# Side-chain substitutions in a minibinder for a Halobacteriales ArsR family regulator

One phenylalanine on a helix of the target stood out in the starting model, ringed by the binder's aromatic side chains and a methionine. The target was an ArsR family transcriptional regulator from Halobacteriales, possibly a single domain of it, and the binder had three helices and 67 residues.

Target sequence: MDADEREVSPEQAFSLLGNDTRIGIIQALWKADEPLSFSDLHDRVEIRDSGQFNYHLNKLVGLFVRQVDGKYELTFAGSQVIGAILSGTYTQRAETERFELDANCPDCGTELTATYEEERVTIRCETCDEDRSTFGLPPGAFEGRDESELQRTFERWLLNVFSLMADGVCLRCSGKTIGSLITESEYFYSNQEVGIEFVCERCGDRASGNLGTYLLRHPAVVAFHYDHGIDLTKATVWELEWLSGDNERLVSEAPLVAECVVTLDGDELTLTVDEELAVHVED

Starting binder: MKKSEYRLLFALMFSIFQRAAENGDKEEMDEFEEFLKKLVEKEGDKESKKLLKMFQFYASIFGLRRR

Structure prediction before any mutation:
């Protein structure tokens, strides 16, 4: 039996993934890492009625699952989807944890608590018997990392996401991204004059940041830090004073040219970035 | 702010940014920022102020938007 390929709208494809049984089928095939018979696949999925199981399996065949020689396996699309769906969810459930926050309820003044349960953090006032906020927190976000590791990991992840977009690859769809200087953004600091934005030509997603973020990988910046005993591959980016300060400005509006001054221990490195994102080291 | 509280709030920030990148939706980022602002209004300690500034700094680096 050859794979049955169907033309499916994006809406139809996403609706197929909106069901726990169908996700369970994809997960079971992923874990097996080999084709499975109908009965073997059914035994691995938590649904007892074979008719309901067959209904859901048939919904996946032709897009995320294919049948070959009487057995079922993931298509390439199915393999890609399961990776995206399961990132951050493949850990043991953490035990319920309870933390007292050094923050007071605005209504009654008693200390708020945070409870971690079922992959959610709920911030609540026990006195008012009221939930103030709730946020999702998958265990993978913090397990196995102490506080400093967590901060470094987050910064590395954030910078790598920005760098991927800067290298011409959309985070979401792998489409081509195009970069430009920008002078307005809802994410600008109140005194920020300029930033850099990368826009995906295919899906329209965009990432933006300040000049310093774009420049962190530039050889002159890396060398300048190295000469001052700083390994940027391991540095806590937040602690780089020049990166979080008022060191970036427009020096021309037509054509757009921006300047970033990197300062370490009283020494300065000045760089400019033009409309084509070409970087020049100034003396 | 206690070390365990700081770690929890930082992990929340990380998770919120990851979902924003995955989904293109910044509603959780806005909600979390508002919580941090209220935390600073009530307590005003160094760690709370630092965390709000860190959130805003990291949000300026990562402005993922649809459309």

All structures and effects came from computation, and none was measured experimentally. That phenylalanine was the target's Phe154, with Leu150 and Trp157 on the same helix. Below, residues numbered up to 67 belong to the binder and higher numbers to the target. Each mutant was made from, and compared with, the running best, initially the starting binder.

## The Phe135 strand and its neighbours

Incorporating Leu12Met, Phe17Tyr and Phe32Gln was predicted to reduce affinity sharply. Binder Leu12 had rested against the target's Val121, Phe135 and Leu137, Phe17 against Phe154 and Trp157, and Phe32 against Phe135. The mutant could not be placed reliably, so its contacts were unknown. Adding polar groups at hydrophobic contacts was a plausible cause, though no substitution was tested alone.

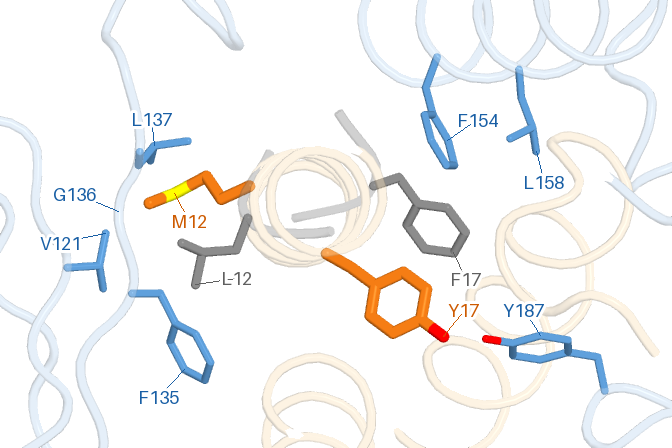
Leu12Met and Phe17Tyr laid onto the earlier pose near target Phe135 and Phe154, with old side chains gray, new ones orange and target residues blue. These views use one predicted model apiece and draw its polar contacts as dashes; a bond that most other predictions lack is treated as absent in the text.

Arg19His, Glu22Leu and Arg67Glu gave a predicted regression from the running best. Binder Arg19 had hydrogen-bonded to the backbone of target Gly136, whereas histidine made no lasting contact. Leu22 traded a backbone hydrogen bond with Arg172 for contact with Trp157 and Leu171, and Glu67 formed a backbone-to-backbone bond with Glu186. The gains apparently did not cover the losses.

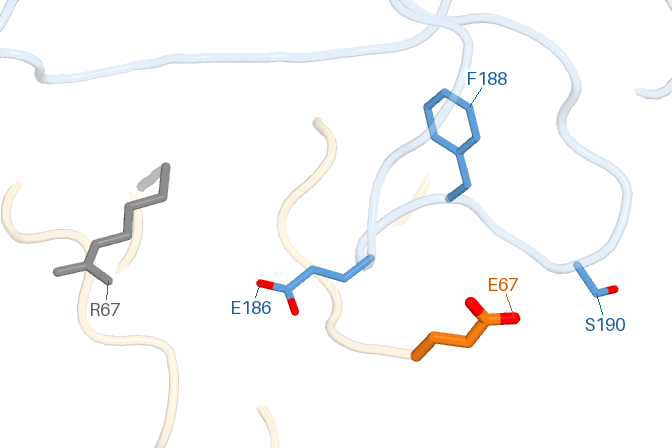
Arg67Glu near target Glu186, Phe188 and Ser190, with the old binder laid onto the new pose.

When binding was assessed for Ser15Ala, Gly24His and Gln56Pro, the mutant was predicted to bind far less strongly than the running best. It had no dependable placement. Alanine lacks the hydroxyl with which binder Ser15 could bond to the target's Gly136 backbone. Gly24 and Gln56 had made little or no contact, but replacing a loop glycine and putting proline in the third helix could have disturbed the fold.

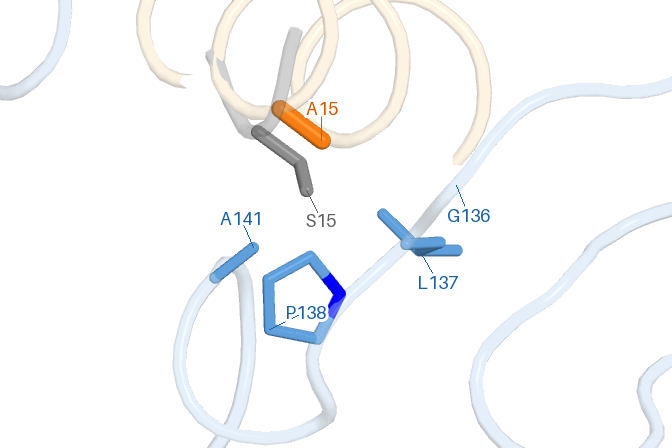
Ser15Ala beside target Gly136, Leu137, Pro138 and Ala141.

Incorporating Leu12Ile and Glu43Tyr was expected to reduce affinity. Binder Ile12 kept the target's Val121 and Phe135 but lost Leu137. Tyr43 still lay against Asp102 and Ala103, without the like-charge pairing of glutamate with Asp102, and Glu28 gained a bond to the Gly136 backbone. These mixed changes did not clearly explain the decline.

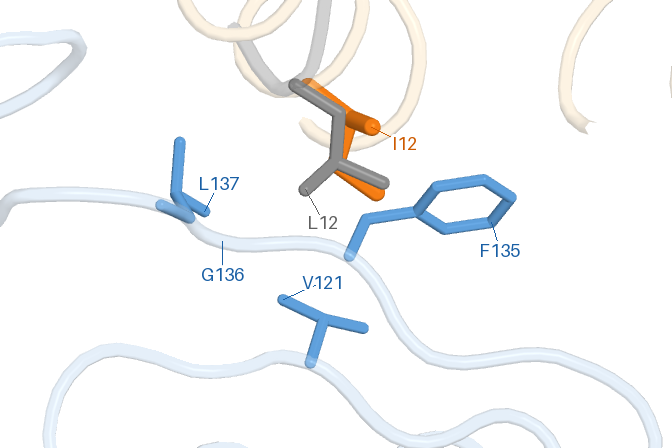
Leu12Ile among target Val121, Phe135 and Leu137.

Phe32Ile with Phe35Leu produced a large predicted regression, and the model gave no trustworthy arrangement of the complex. These phenylalanines of the binder's second helix had covered the target's Phe135 and Ile123, respectively. Both replacements were hydrophobic, which suggested that ring size or shape mattered, either for covering the strands or for holding the binder's helices together.

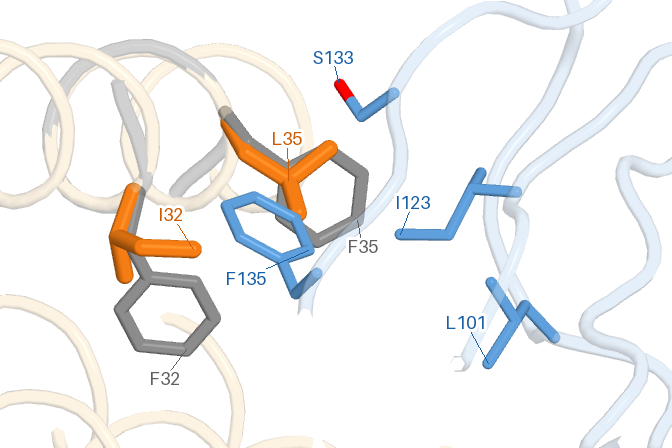
Phe32Ile and Phe35Leu laid onto the earlier pose near target Leu101, Ile123 and Phe135.

## Trp238 and the binder's tail

The mutant carrying Lys50His, Lys53Arg and Gln56Ile was predicted to bind far more weakly than the running best. Binder His50 lay against target Trp238 as lysine had, Arg53 made fuller contact with that ring, and Ile56 remained out of steady contact. The contacts offered no explanation for so large a drop.

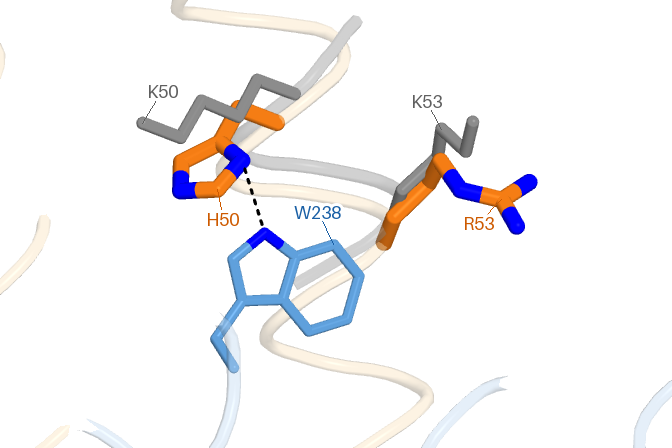
Lys50His and Lys53Arg beside target Trp238.

Incorporating Arg19Leu, Phe62Ala and Arg65Lys lowered the predicted affinity. Binder Leu19 still touched target Gly136 but could not hydrogen-bond through its side chain. Ala62 kept Leu158 and exchanged Val161 for Phe162, with much less hydrophobic surface to offer. Lys65 gained a salt bridge to Glu186 and a backbone bond with Arg206, yet those seemingly could not make up the difference.

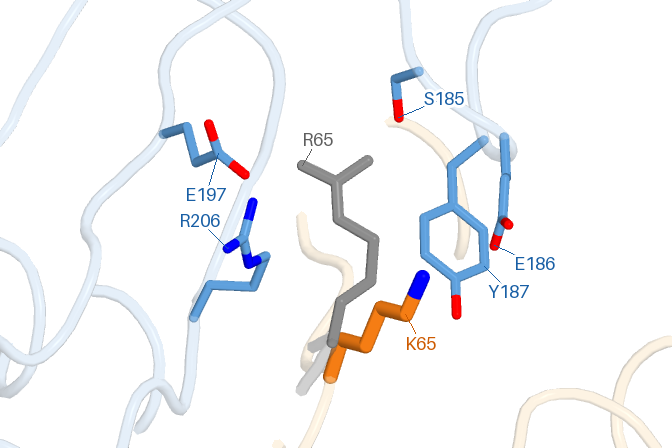
Arg65Lys near target Glu186, Tyr187 and Arg206.

## Leu150, the Phe142 loop and Asn210

Phe10Trp, Phe35Pro and Lys50Glu registered as a predicted regression from the running best. Binder Trp10 retained the phenylalanine's partners, target Leu150, Gln151 and Phe154. Pro35 lost Ile123, and Glu50 lost Trp238. Proline may also have distorted the second helix, since nearby Leu39 came away from Ala103.

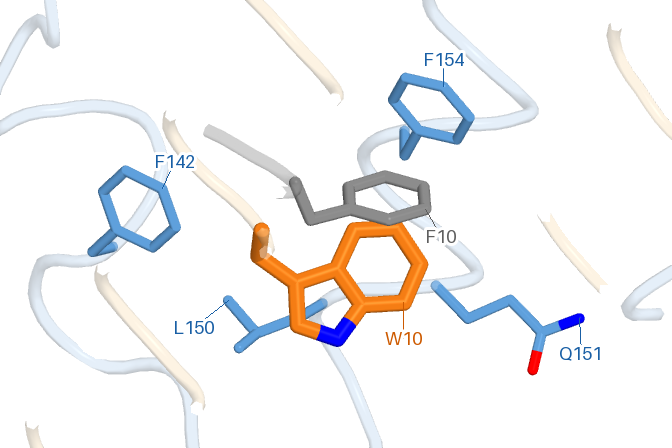
Phe10Trp against target Leu150, Gln151 and Phe154.

Assessed against the target, the Arg7Ile, Ala21Ile and Ser60Asn mutant was predicted to bind more strongly, and it became the running best. Binder Ile7 gave up arginine's hydrogen bonds to the backbones of target Phe142 and Arg145 and lay against Glu147 instead. Ile21 presented a larger hydrophobic side chain to Trp157, while Asn60 kept Tyr189. Leu8 also gained Leu137, and Ala11 gained Ala141. A closer fit of the first helix may have helped, but the credit belonged to the set, which was carried forward whole.

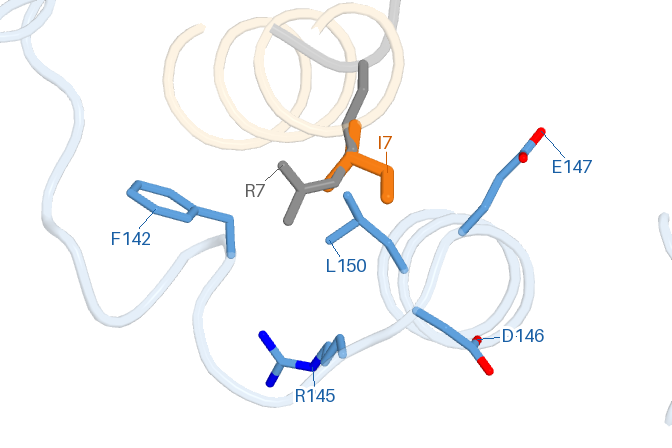
Arg7Ile near target Phe142, Arg145 and Glu147.

Incorporating Gln18Ala, Ile61Glu and Arg67Ala was predicted to cut affinity heavily. In the new running best, binder Ile61 lay against the target's Asn210, Thr213 and Leu243. Glu61 kept the backbone bond to Asn210 and added hydrogen bonds to Tyr189, Asn210 and Thr213, but lost the nonpolar contact with Thr213 and Leu243. Ala18 still touched Trp157, and position 67 stayed peripheral. Stripping water from a carboxylate may have cost more than its bonds returned.

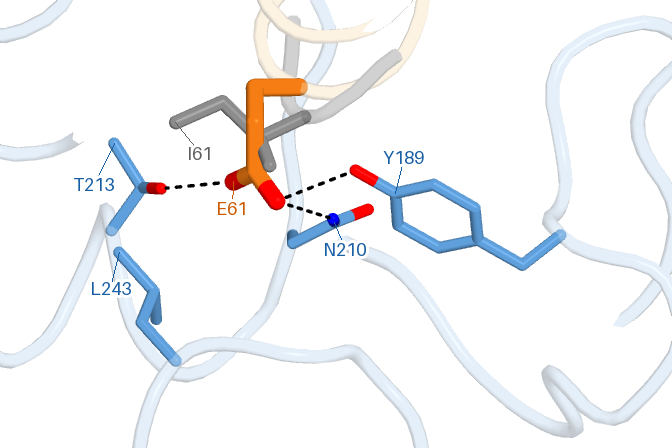
Ile61Glu among target Tyr189, Asn210, Thr213 and Leu243.

For Arg19Thr, Phe35Lys and Met54Phe, the computed result was a steep regression. Binder Thr19 lost target Gly136, and Lys35 lost the hydrophobic contacts with Leu101 and Ile123. Phe54 added Phe154 to methionine's partners, Gln151 and Trp238. The losses at 19 and 35 seemed the likelier causes, echoing earlier mutants, although crowding by the new ring could not be excluded.

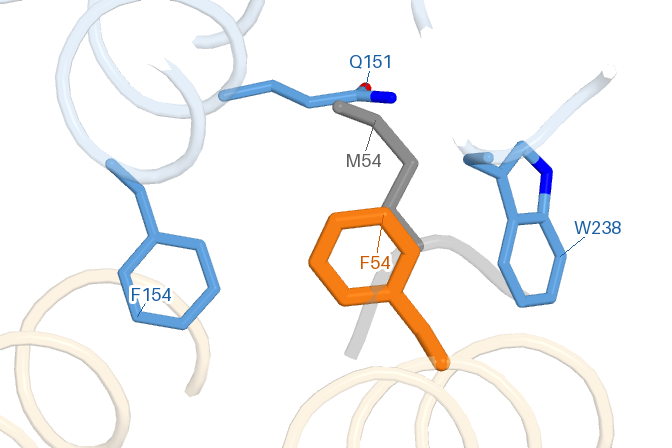
Met54Phe beside target Gln151, Phe154 and Trp238.

Binding of the Ala11Leu, Glu22Gly and Arg65His mutant was modelled as far weaker than that of the running best. Binder Leu11 kept target Phe142 and reached Leu150 but lost Ala141, while Leu8 slipped off Leu137. Positions 22 and 65 only grazed the target before and after. Leucine's branched shape may have fitted poorly, or glycine may have loosened the end of the first helix.

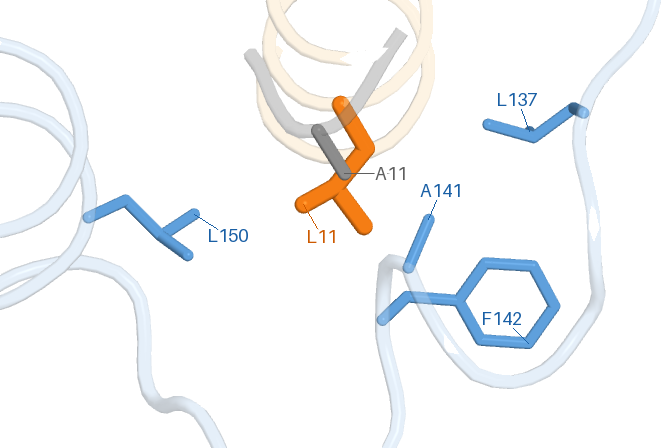
Ala11Leu near target Ala141, Phe142 and Leu150.

## The hydrophobic faces around Phe135, Leu158 and Trp238

Incorporating Leu12Ile and Ile16Val left the predicted affinity about the same, and neither was kept. Binder Ile12 met target Val121 and Phe135 just as leucine did in this background, while the shorter Val16 only brushed Phe135. Isoleucine at 12 thus seemed tolerable, hinting that the earlier decline with Leu12Ile owed more to Glu43Tyr, though the backgrounds differed.

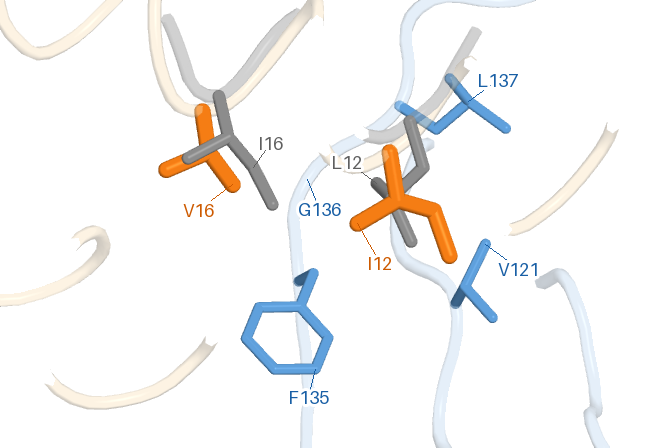
Leu12Ile and Ile16Val near target Val121 and Phe135.

Tyr6Trp, Phe10Tyr and Phe62Val amounted to a large predicted regression from the running best. Binder Trp6 lost target Glu147. Tyr10 hydrogen-bonded to Glu147 but abandoned Leu150, Gln151 and Phe154. Val62 gained a backbone bond with Ser208, yet held only Leu158 of the patch that phenylalanine had covered, losing Leu159, Phe162 and Thr213. New polar bonds again appeared a poor exchange for hydrophobic coverage.

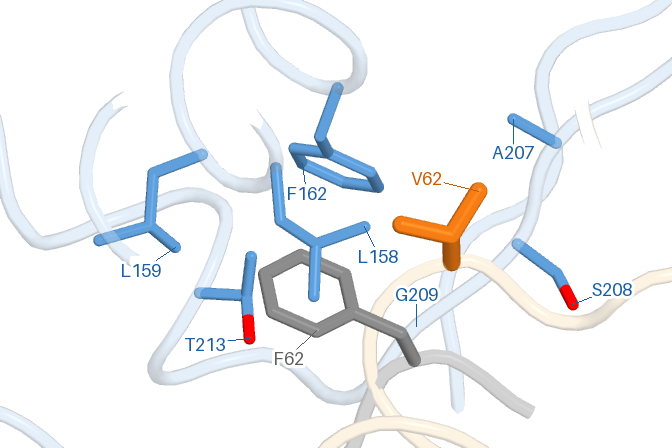
Phe62Val near target Leu158, Leu159, Phe162 and Thr213.

With Glu28Gln and Phe57Tyr, binding was expected to be much weaker than for the running best. Binder Gln28, at a formerly marginal position, bonded to the backbone of target Thr134 and touched Phe135. Tyr57 bonded to the Val237 backbone and kept Trp238, but exchanged Leu243 for Ser244. The hydroxyl may have drawn the ring from its hydrophobic seat, though the contacts hardly accounted for the size of the loss.

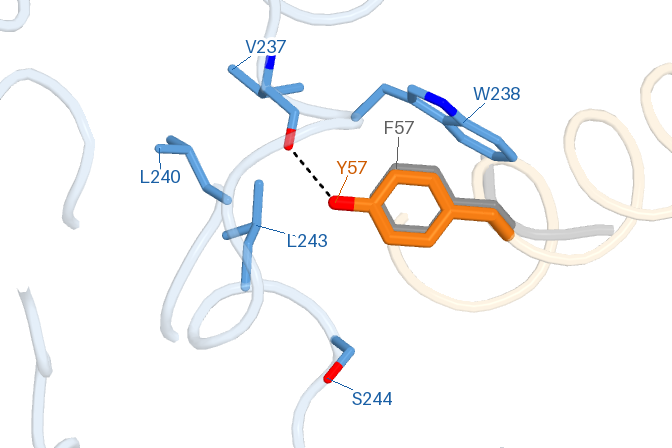
Phe57Tyr near target Val237, Trp238, Leu243 and Ser244.

## The loop at Ala141 and Glu143

Incorporating Ala11Arg and Asn23Asp was predicted to boost affinity, and both entered the running best. Binder Ala11 had touched the target's Ala141 and Phe142. Arg11 lay along Leu137, Phe142, Glu143 and Leu150, hydrogen-bonded to the Ala141 backbone and formed a salt bridge with Glu143. Its long stem and charged tip seemed well matched to a hydrophobic patch with an acidic rim. Asp23, like asparagine, scarcely met Arg172, so arginine was the likelier contributor, although it was not isolated.

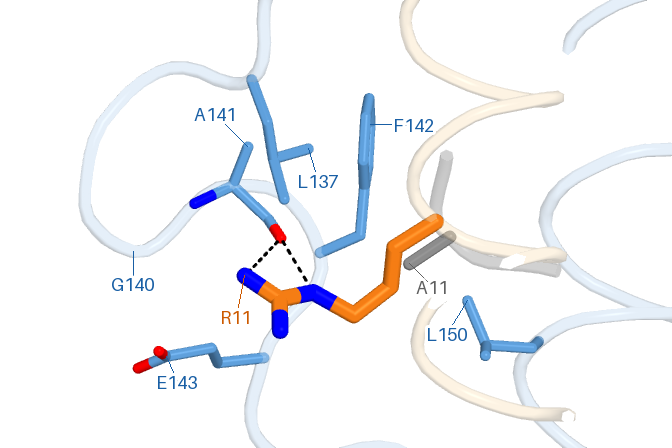
Ala11Arg among target Leu137, Ala141, Phe142, Glu143 and Leu150.

Arg11Leu with Tyr58Trp came out as a predicted regression from the running best. Binder Leu11 kept target Phe142 and Leu150 but lost Leu137, the Ala141 bond and the Glu143 salt bridge. Trp58 lost tyrosine's hydrogen bond to Glu155 and its contacts with Phe154 and Trp238, while gaining Leu159. Either substitution could have been responsible, as each removed both polar and nonpolar contacts.

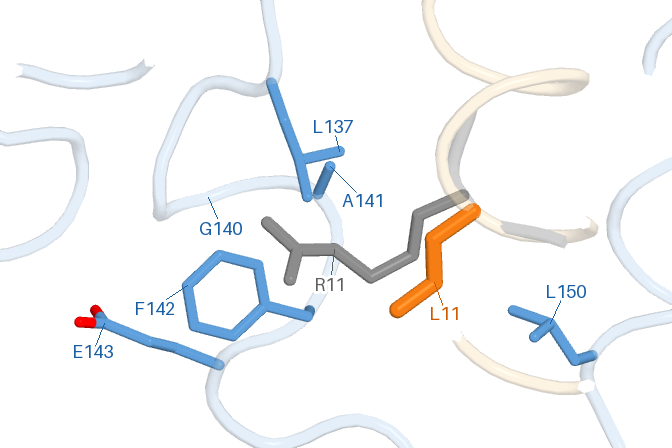
Arg11Leu near target Ala141, Phe142, Glu143 and Leu150.

## The resulting design

The best design overall carried Arg7Ile, Ala11Arg, Ala21Ile, Asn23Asp and Ser60Asn. It was predicted to bind far better than the starting binder, with a confidently modelled interface.

Final binder: MKKSEYILLFRLMFSIFQRAIEDGDKEEMDEFEEFLKKLVEKEGDKESKKLLKMFQFYANIFGLRRR

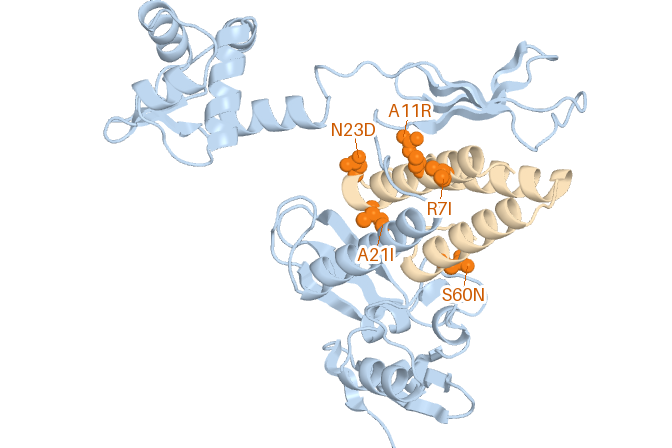
The whole final complex, with the target pale blue, the binder pale orange and side chains that differ from the start as orange spheres.

## What the target asked of a binder

The predictions favored broad hydrophobic coverage, although the grouped substitutions made every single-position preference an inference. Binder Phe10, Met13, Phe14 and Phe17 surrounded target Phe154, with Ile7 on Leu150 and Ile21 on Trp157. Across the target's strands, the favored residues were phenylalanines at 32 and 35, against Phe135 and Ile123, and leucine or isoleucine at 12. On the third helix they were Phe57 against Trp238 and Leu243, Ile61 against Thr213 and Leu243, and Phe62 across Leu158 and Phe162.

Polar groups were favored where they accompanied that coverage. Binder Arg11 reached target Glu143 and the Ala141 backbone, Ser15 and Arg19 bonded to the Gly136 backbone, and Tyr58 bonded to Glu155. Lys50 lay on Trp238 and, in the final model, paired with Glu147.

The predictions argued against smaller side chains at 32, 35 and 62, tyrosine at 10, 17 or 57, charge at 35 or 61, leucine at 11, replacement of Arg19, and proline within the helices. Mutants that gained hydrogen bonds while losing hydrophobic contact repeatedly fared worse in the computations.